The surface this nanobody covers on its target, an HTH hxlR-type domain-containing protein from Lactobacillaceae, runs from a helical region across neighbouring strands to a loop. It mixes nonpolar side chains with positively charged ones and exposes backbone groups that can form hydrogen bonds.

Target sequence: MIKKRGEKMSKAIKGCPIDQTIQAIAGKWKAVIIHVLLHTPVCRFSELQEKLPDCTRRMLALQLKKLTADGIVKKRVYATVPPKTEYSLTSRGKQLGPVIEGMQDWGKQG

Starting nanobody: EVQLVESGGGLVQPGRSLTLSCAASGSSFDDYIDGWYRQAPGKQRELVAAITDGLKGYADSVKGRFTISRDNAKNSIYLQMNSLRPEDTALYYCARLDAQTNMPEYWGQGTQVTVSS

Predicted structure:
Amino acid sequence: MIKKRGEKMSKAIKGCPIDQTIQAIAGKWKAVIIHVLLHTPVCRFSELQEKLPDCTRRMLALQLKKLTADGIVKKRVYATVPPKTEYSLTSRGKQLGPVIEGMQDWGKQG
Amino acid sequence: EVQLVESGGGLVQPGRSLTLSCAASGSSFDDYIDGWYRQAPGKQRELVAAITDGLKGYADSVKGRFTISRDNAKNSIYLQMNSLRPEDTALYYCARLDAQTNMPEYWGQGTQVTVSS
């Protein structure tokens, strides 16, 4: 149900807080990446790939880009020789911890 | 798609300086590292300098003598090479690396630097 001007109806399901959470973690890999970073707080790309062997390199790069754009993951680039890039959760991303743990707990029961 | 074109190479005497330039065109990516590689005869290509948004890094063999810089308005990357030595003789390549994987994705054609008496 969509809130319309002049009708003063109840808040529509679209735009509720759960929808915001769904948009942040939707897809096959976002939740699992966040789960990895909750338990290994700083990872290089190759370390994430090792922990997620079924995720293609291209898919992992895409998911990290989306998580970074959404403010859930942060990327630190060190212009060293050789270069180093590290991924970690932002403060906002860490606040998803209870949500991700709940998803994991439910999945263990299936 | 990114195209990288190097210029500024040449023959110089030891102790002299050169500035290499790399013009980048066609780039739409915001998530990259720019670098200068070099390849001496019979050796593997090696990264000598890298730059991101204001952070710079150098190989030990060139630290203190080489300076990388980037002009985002001109979409250009520069390598200032001071106190050149014969061992700096190499084909120098501009490269753009994926900042996520740190792998080079685009290369220029190379510009030759020869340091000799």
């Amino acid at each position: 149900m969509i809130k319309k001007r002049g009708e003063k109806m109840s808040k529509a399901i679209k735009g509720c807080p759960i929808d915001q959470t769904i948009q942040a973690i939707a897809g096959k890999w976002k939740a699992v990446i966040i789960h990895v970073l909750l338990h290994t707080p700083v990872c290089r790309f190759s370390e994430l790939q090792e922990k997620l062997p079924d995720c293609t390199r291209r898919m992992l790069a895409l998911q990290l880009k989306k998580l970074t754009a959404d403010g859930i993951v942060k990327k630190r680039v060190y212009a060293t020789v050789p270069p180093k890039t590290e991924y970690s959760l932002t403060s906002r991303g860490k606040q998803l911890g209870p949500v991700i743990e709940g998803m994991q707990d439910w999945g263990k029961q299936g | 798609e990114v195209q990288l074109v190097e210029s500024g190479g040449g023959l110089v005497q030891p102790g002299r300086s050169l500035t290499l330039s790399c013009a980048a065109s066609g780039s739409s990516f915001d998530d990259y590292i720019d670098g200068w590689y070099r390849q001496a005869p019979g050796k593997q290509r090696e990264l000598v300098a890298a730059i991101t948004d204001g952070l710079k890094g150098y190989a030990d063999s060139v630290k203190g003598r080489f300076t990388i810089s980037r002009d985002n308005a001109k979409n250009s990357i520069y390598l200032q090479m001071n106190s050149l030595r014969p061992e700096d003789t190499a084909l120098y390549y501009c490269a753009r690396l994926d900042a996520q994987t740190n792998m080079p994705e685009y290369w220029g054609q190379g510009t030759q630097v020869t340091v000799s008496s």

Residues are numbered sequentially along each chain, without an antibody numbering scheme. At the start, the binder's CDR3 meets target F45, R57 and A61 in the helices, K84, T85 and Y87 in the strands, and P83 in the loop. CDR1 reaches target K75 and P83, CDR2 bonds to target A79, and framework residue L47 rests against target V81 and P83.

Each mutant adds one substitution to the incumbent, the best binder so far, and is compared with it. All structures and outcomes here are computed predictions, with no experimental test behind them.

## D31E in CDR1

D31E is predicted to be tolerated, with essentially no change, so the starting design remains the incumbent. Aspartate forms a salt bridge with target K75, and glutamate keeps it. The flexible lysine can presumably meet the negative charge at either side-chain length.

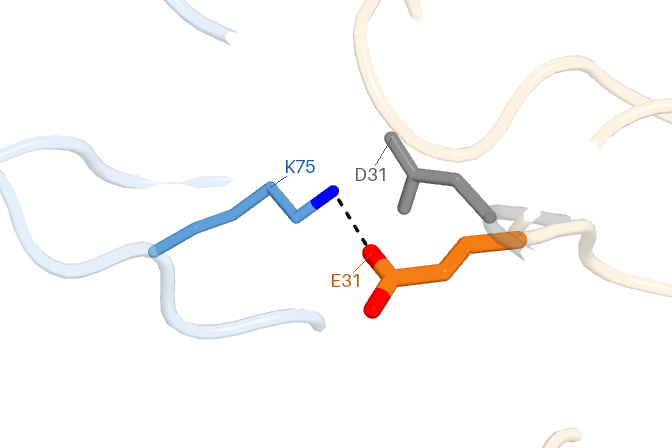
D31E, with the old side chain in gray, the new one in orange and target K75 in blue. Dashes in these pictures mark polar contacts in a single prediction; some don't hold up in repeat predictions, and the text doesn't count them.

## A99Y in CDR3

The A99Y mutant is predicted to bind more weakly and is set aside. Alanine hydrogen-bonds through its backbone to target T85, whereas the tyrosine mutant cannot be placed reliably on the target. A backbone lying so close to the strand may leave little room for a ring.

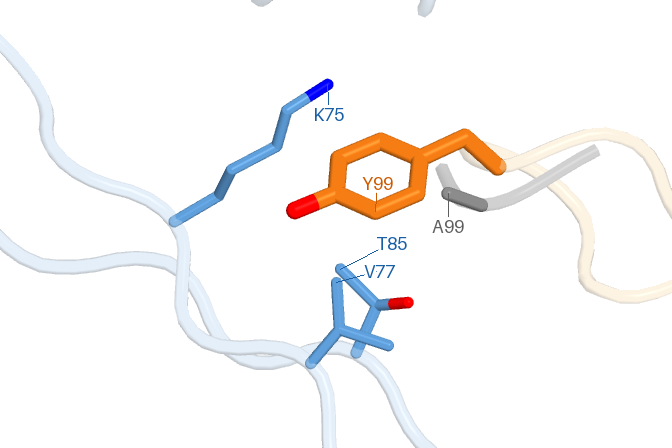
A99Y beside target K75, V77 and T85.

## Y58R in CDR2

Y58R leaves predicted binding about the same and is not adopted. Both side chains only graze target V81, which suggests a peripheral position. Elsewhere, binder A50 comes to rest on target A79, while binder E105 loses its salt bridge with target R57.

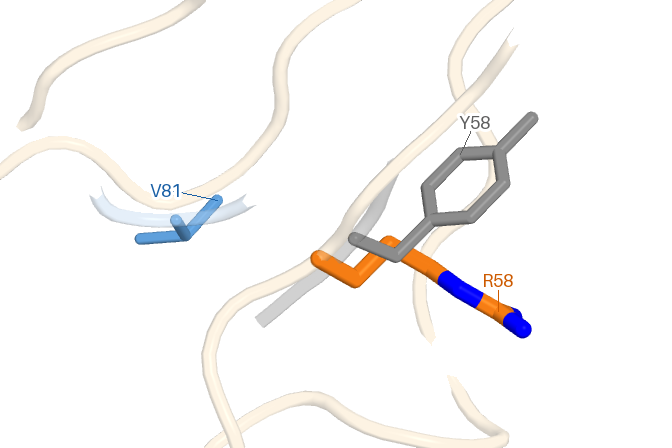
Y58R near target V81.

## G57L in CDR2

G57L is predicted to be damaging, and glycine stays. Its backbone hydrogen-bonds to the backbone of target A79 in the loop; with leucine, no dependable binding arrangement emerges. Glycine, having no side chain, probably permits the close approach or backbone shape this pairing needs.

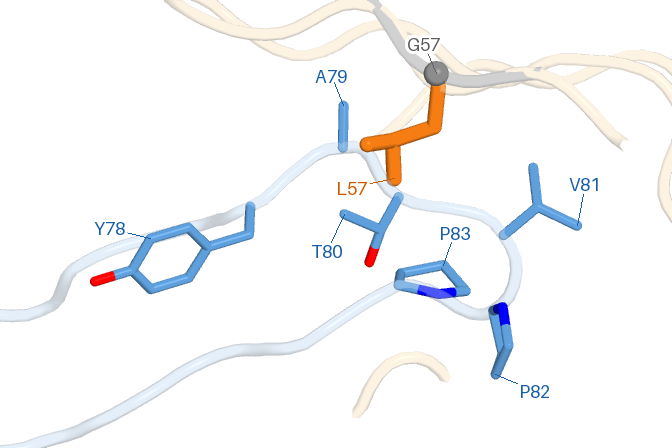
G57L laid onto the earlier design's pose, with target residues Y78 through P83.

## T52S in CDR2

T52S is predicted to be neutral, leaving the incumbent in place. Threonine makes only glancing contact with target V77 and A79, as does serine. The methyl group that distinguishes them appears to contribute little.

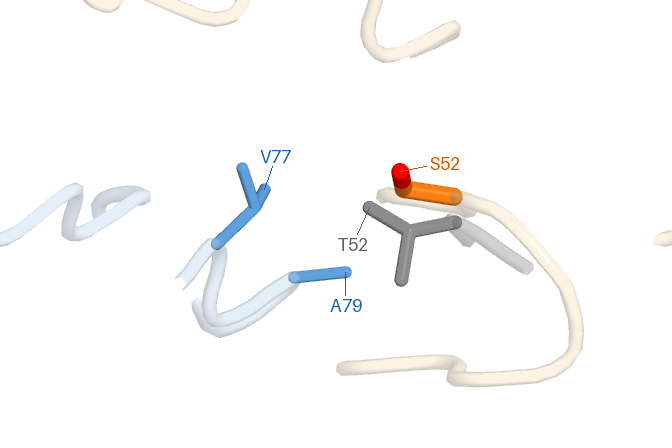
T52S with target V77 and A79.

## M103D in CDR3

The M103D mutant is predicted to bind more tightly and becomes the incumbent. Methionine hardly reaches target R57, but aspartate forms a salt bridge with this helical arginine, and the bridge from binder E105 disappears. Binder Q100 also shifts its packing from target A61 to K65. Since one bridge replaces another, the gain may mean that position 103 is the better place from which to offer a negative charge.

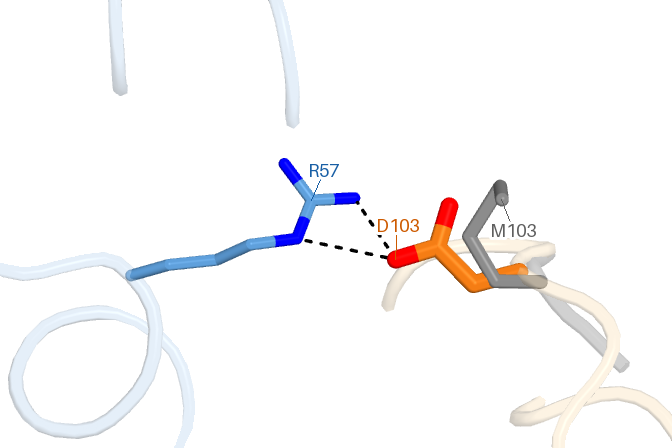
M103D next to target R57.

## G57L alongside D103

On the new incumbent, G57L is predicted to be strongly damaging and is rejected. Glycine's backbone bond to target A79 again gives way to an uncertain placement of the binder. The altered CDR3 does not appear to compensate for a side chain here.

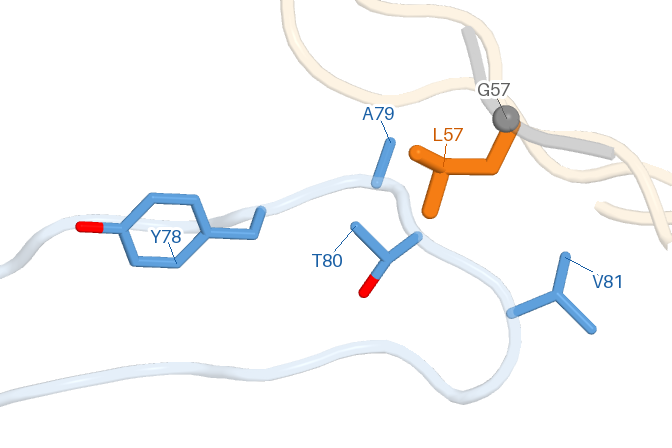
G57L superimposed on the earlier design's pose, with target Y78, A79, T80 and V81.

## N102Y in CDR3

With N102Y, the binder is predicted to bind much more weakly, so asparagine is retained. It lies against target P83 and hydrogen-bonds to both the backbone and side chain of target T85. The mutant has no well-defined position on the target, plausibly because tyrosine is too large and cannot reproduce the bonds of a compact amide.

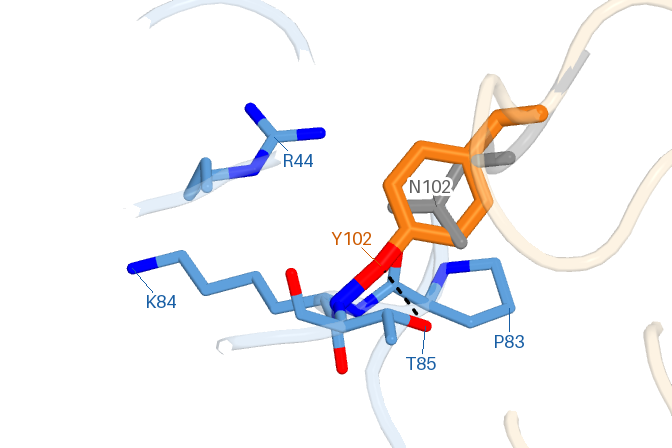
N102Y among target R44, P83, K84 and T85.

## G57W in CDR2

G57W is predicted to be highly damaging and is discarded. Where glycine pairs with the backbone of target A79, tryptophan leaves the complex without a trustworthy geometry. Aliphatic and aromatic replacements both fail, pointing to bulk or lost backbone freedom as the likely cause.

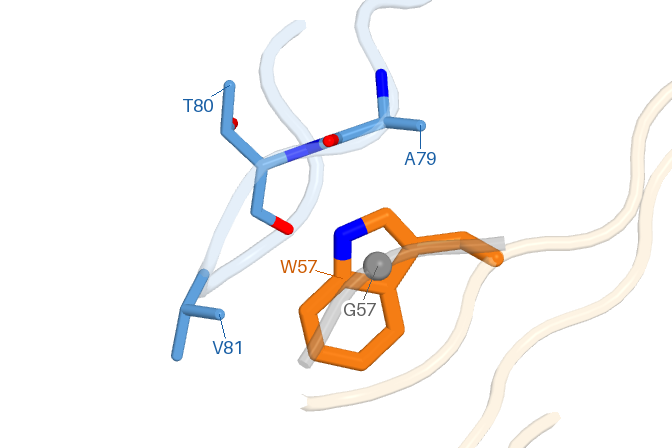
G57W beside target A79, T80 and V81.

## D31W in CDR1

The D31W mutant is predicted to bind far more weakly and is dropped. Tryptophan removes the charge that pairs with target K75, and how the mutant would sit is unclear. Given that glutamate is tolerated, this position seems to favor an acid, although the ring's size could also be responsible.

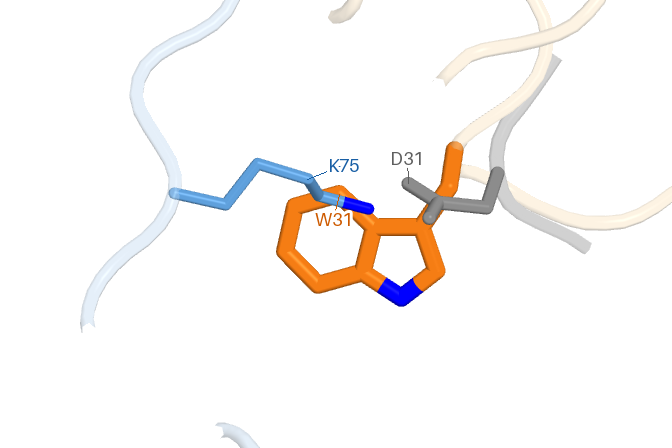
D31W laid onto the earlier design's pose, near target K75.

## Q100F in CDR3

Q100F is predicted to be strongly advantageous and joins M103D in the incumbent. Glutamine hydrogen-bonds to the backbone of target A61 and leans on K65. Phenylalanine gives up that bond but nestles among target L64, K65 and T68 on the helix and K75 and Y87 on the strands. The binder's backbone bond to target Y87 survives, and binder D98 gains a salt bridge with target K65.

The ring probably fills a largely nonpolar recess better than an amide can. Note that lysines can line such a site, because their charges sit at the ends of long hydrocarbon chains.

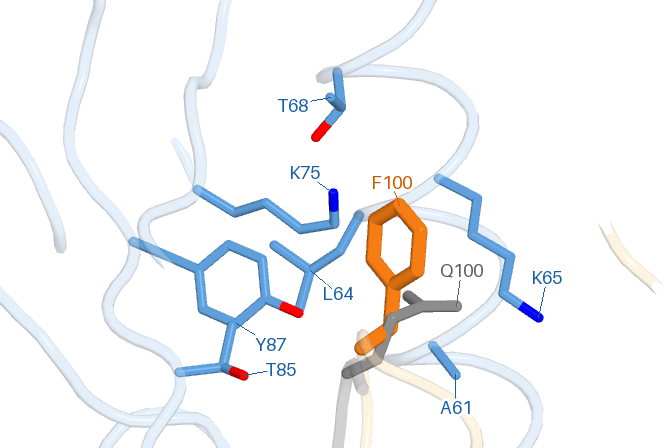
Q100F with target A61, L64, K65, T68, K75, T85 and Y87.

## T101L in CDR3

T101L is predicted to weaken binding greatly, so threonine stays. Both residues hydrogen-bond through their backbone to target R57, but threonine sits against target F45, whereas leucine contacts R57 and A61 instead. Added hydrophobic surface apparently cannot replace the fit of a short, branched side chain against F45.

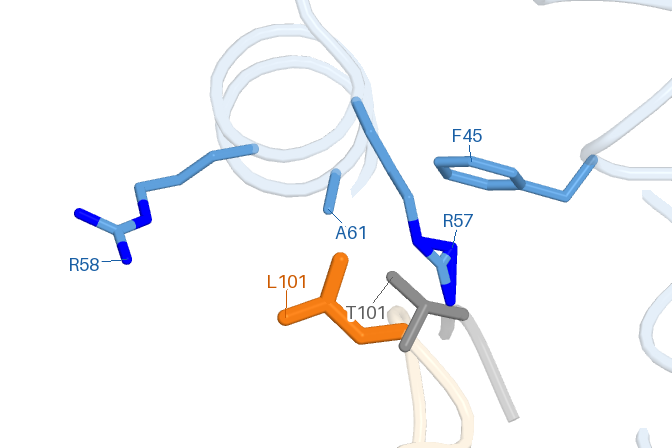
T101L among target F45, R57, R58 and A61.

## N102I in CDR3

The N102I mutant is predicted to bind more weakly and is not kept. In this incumbent, asparagine touches target P83 and hydrogen-bonds to T85. Isoleucine covers target P83, K84 and T85, but its side chain cannot form that bond. Binder I33 also loses contact with target P83, and binder D98 its bridge to target K65. The extra packing seems too little to offset these losses.

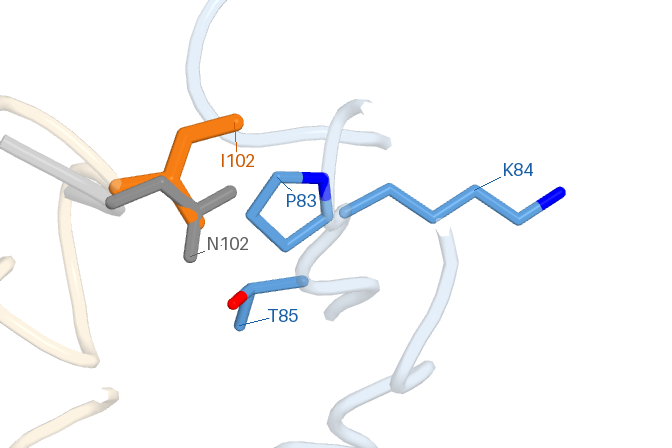
N102I beside target P83, K84 and T85.

## D98P in CDR3

D98P is predicted to be severely damaging, and the incumbent stands. Aspartate supplies the salt bridge to target K65, while the proline mutant yields no reliable model of the complex. Proline both removes the charge and restricts the backbone, and this mutant cannot separate those effects.

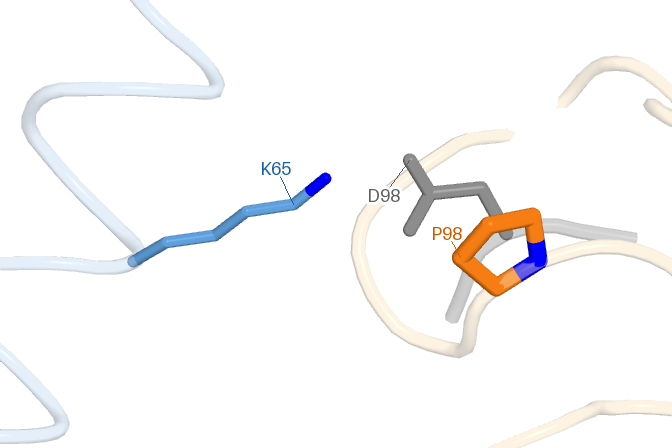
D98P superimposed on the earlier design's pose, with target K65.

## T101W in CDR3

Much weaker binding is predicted for T101W, which is rejected. Threonine contacts target F45 and bonds through its backbone to R57; with tryptophan, the binder's placement becomes doubtful. Together with the leucine result, this suggests limited room against the helices.

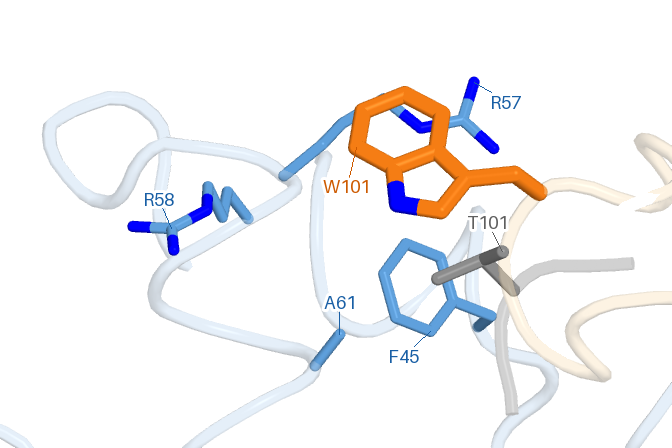
T101W with target F45, R57, R58 and A61.

## N102P in CDR3

The N102P mutant is predicted to bind far more weakly and is set aside. Proline keeps contact with target P83 and adds K84, but loses the hydrogen bond to T85. Neighbouring binder T101 also loses its backbone bond to target R57, so the rigid ring may distort this stretch of CDR3.

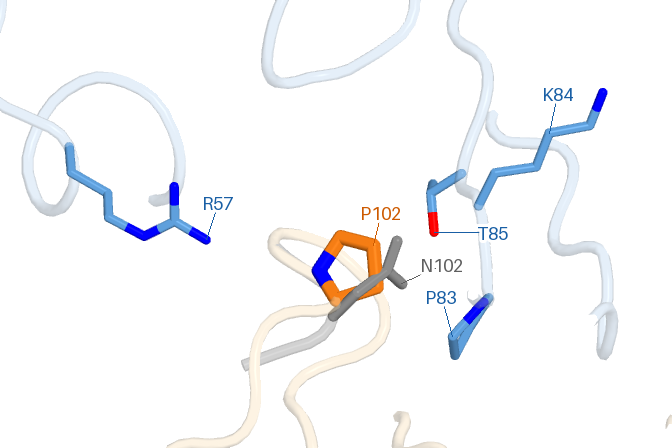
N102P near target R57, P83, K84 and T85.

## I33D in CDR1

I33D is predicted to be damaging, and isoleucine is retained. It lies against target V77 and P83, whereas aspartate makes no consistent contact, probably because a charge suits this nonpolar patch poorly.

The changes spread. Binder D31 switches its salt bridge from target K75 to K65, binder D98 loses its own bridge to K65, and binder G57 loses its bond to target A79. New packing of binder D53 against target V77 and a backbone bond from binder A99 to target K75 apparently do not compensate.

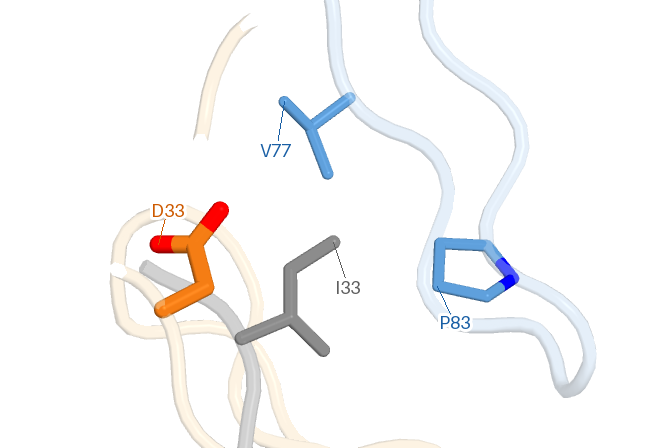
I33D beside target V77 and P83.

## T52Y in CDR2

With T52Y, the binder is predicted to bind more tightly, and this mutant becomes the incumbent. Threonine only brushes target V77 and A79, while tyrosine settles against V77 on the strand. Serine's neutrality fits the same reading: both small residues seem too short to contribute much, whereas a ring can span the gap.

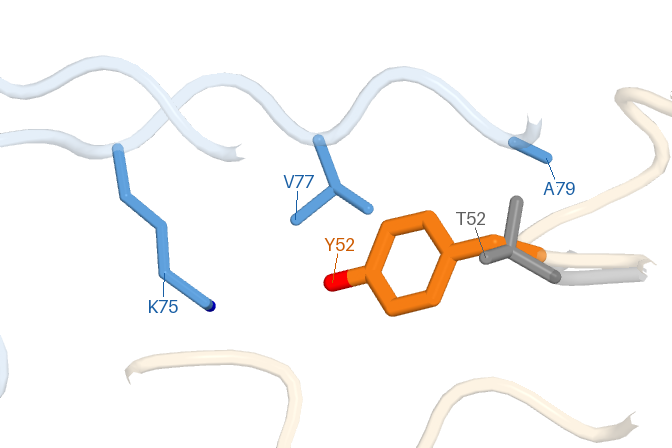
T52Y with target K75, V77 and A79.

## F100Q in CDR3

The reversion F100Q is predicted to weaken binding, so phenylalanine stays. Glutamine keeps the backbone bond to target Y87, touches A61 and hydrogen-bonds to its backbone, but forfeits the ring's packing with target L64, K65, T68, K75 and Y87. The bridge from binder D98 to target K65 and the bond from binder T101 to target R57 also vanish. The ring may therefore help position its neighbours as well as fill space.

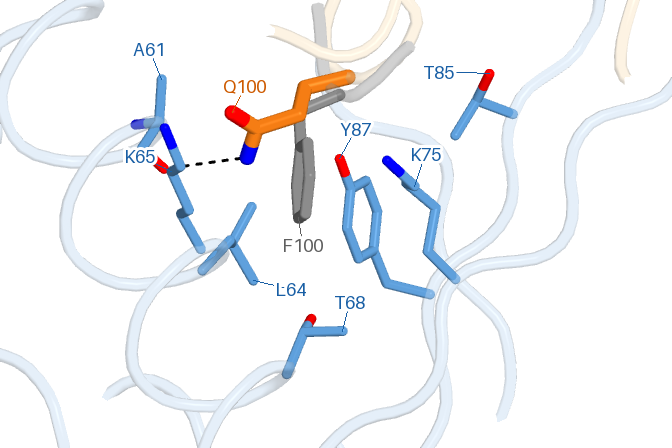
F100Q among target A61, L64, K65, T68, K75, T85 and Y87.

## What this target wants from a binder

The best design overall carries T52Y/Q100F/M103D. It is predicted to bind much more tightly than the start, and its interface is modelled with confidence.

Final nanobody: EVQLVESGGGLVQPGRSLTLSCAASGSSFDDYIDGWYRQAPGKQRELVAAIYDGLKGYADSVKGRFTISRDNAKNSIYLQMNSLRPEDTALYYCARLDAFTNDPEYWGQGTQVTVSS

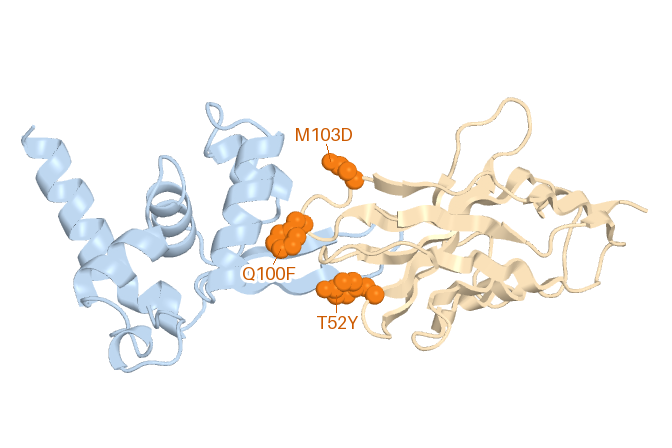
The whole final complex, with the target in pale blue, the binder in pale orange and the side chains that differ from the start as orange spheres.

The predictions favor an interface centred on CDR3, with phenylalanine at binder position 100 between the target's helix and strands. Around it, acids at binder positions 31, 98 and 103 pair with target K75, K65 and R57, respectively. Compact residues suit the ring's neighbours: binder A99 bonding through its backbone to target T85, binder T101 against target F45, and binder N102 offering an amide to target T85.

Toward the target's loop, the models favor nonpolar or aromatic side chains, with binder I33, L47 and Y52 covering the patch formed by target V77, V81 and P83, and glycine at binder position 57 meeting the backbone of target A79. They argue against bulky replacements at binder positions 31, 57, 99, 101 and 102, proline at 98 or 102, loss of the hydrogen-bonding side chain at 102, and a negative charge at 33.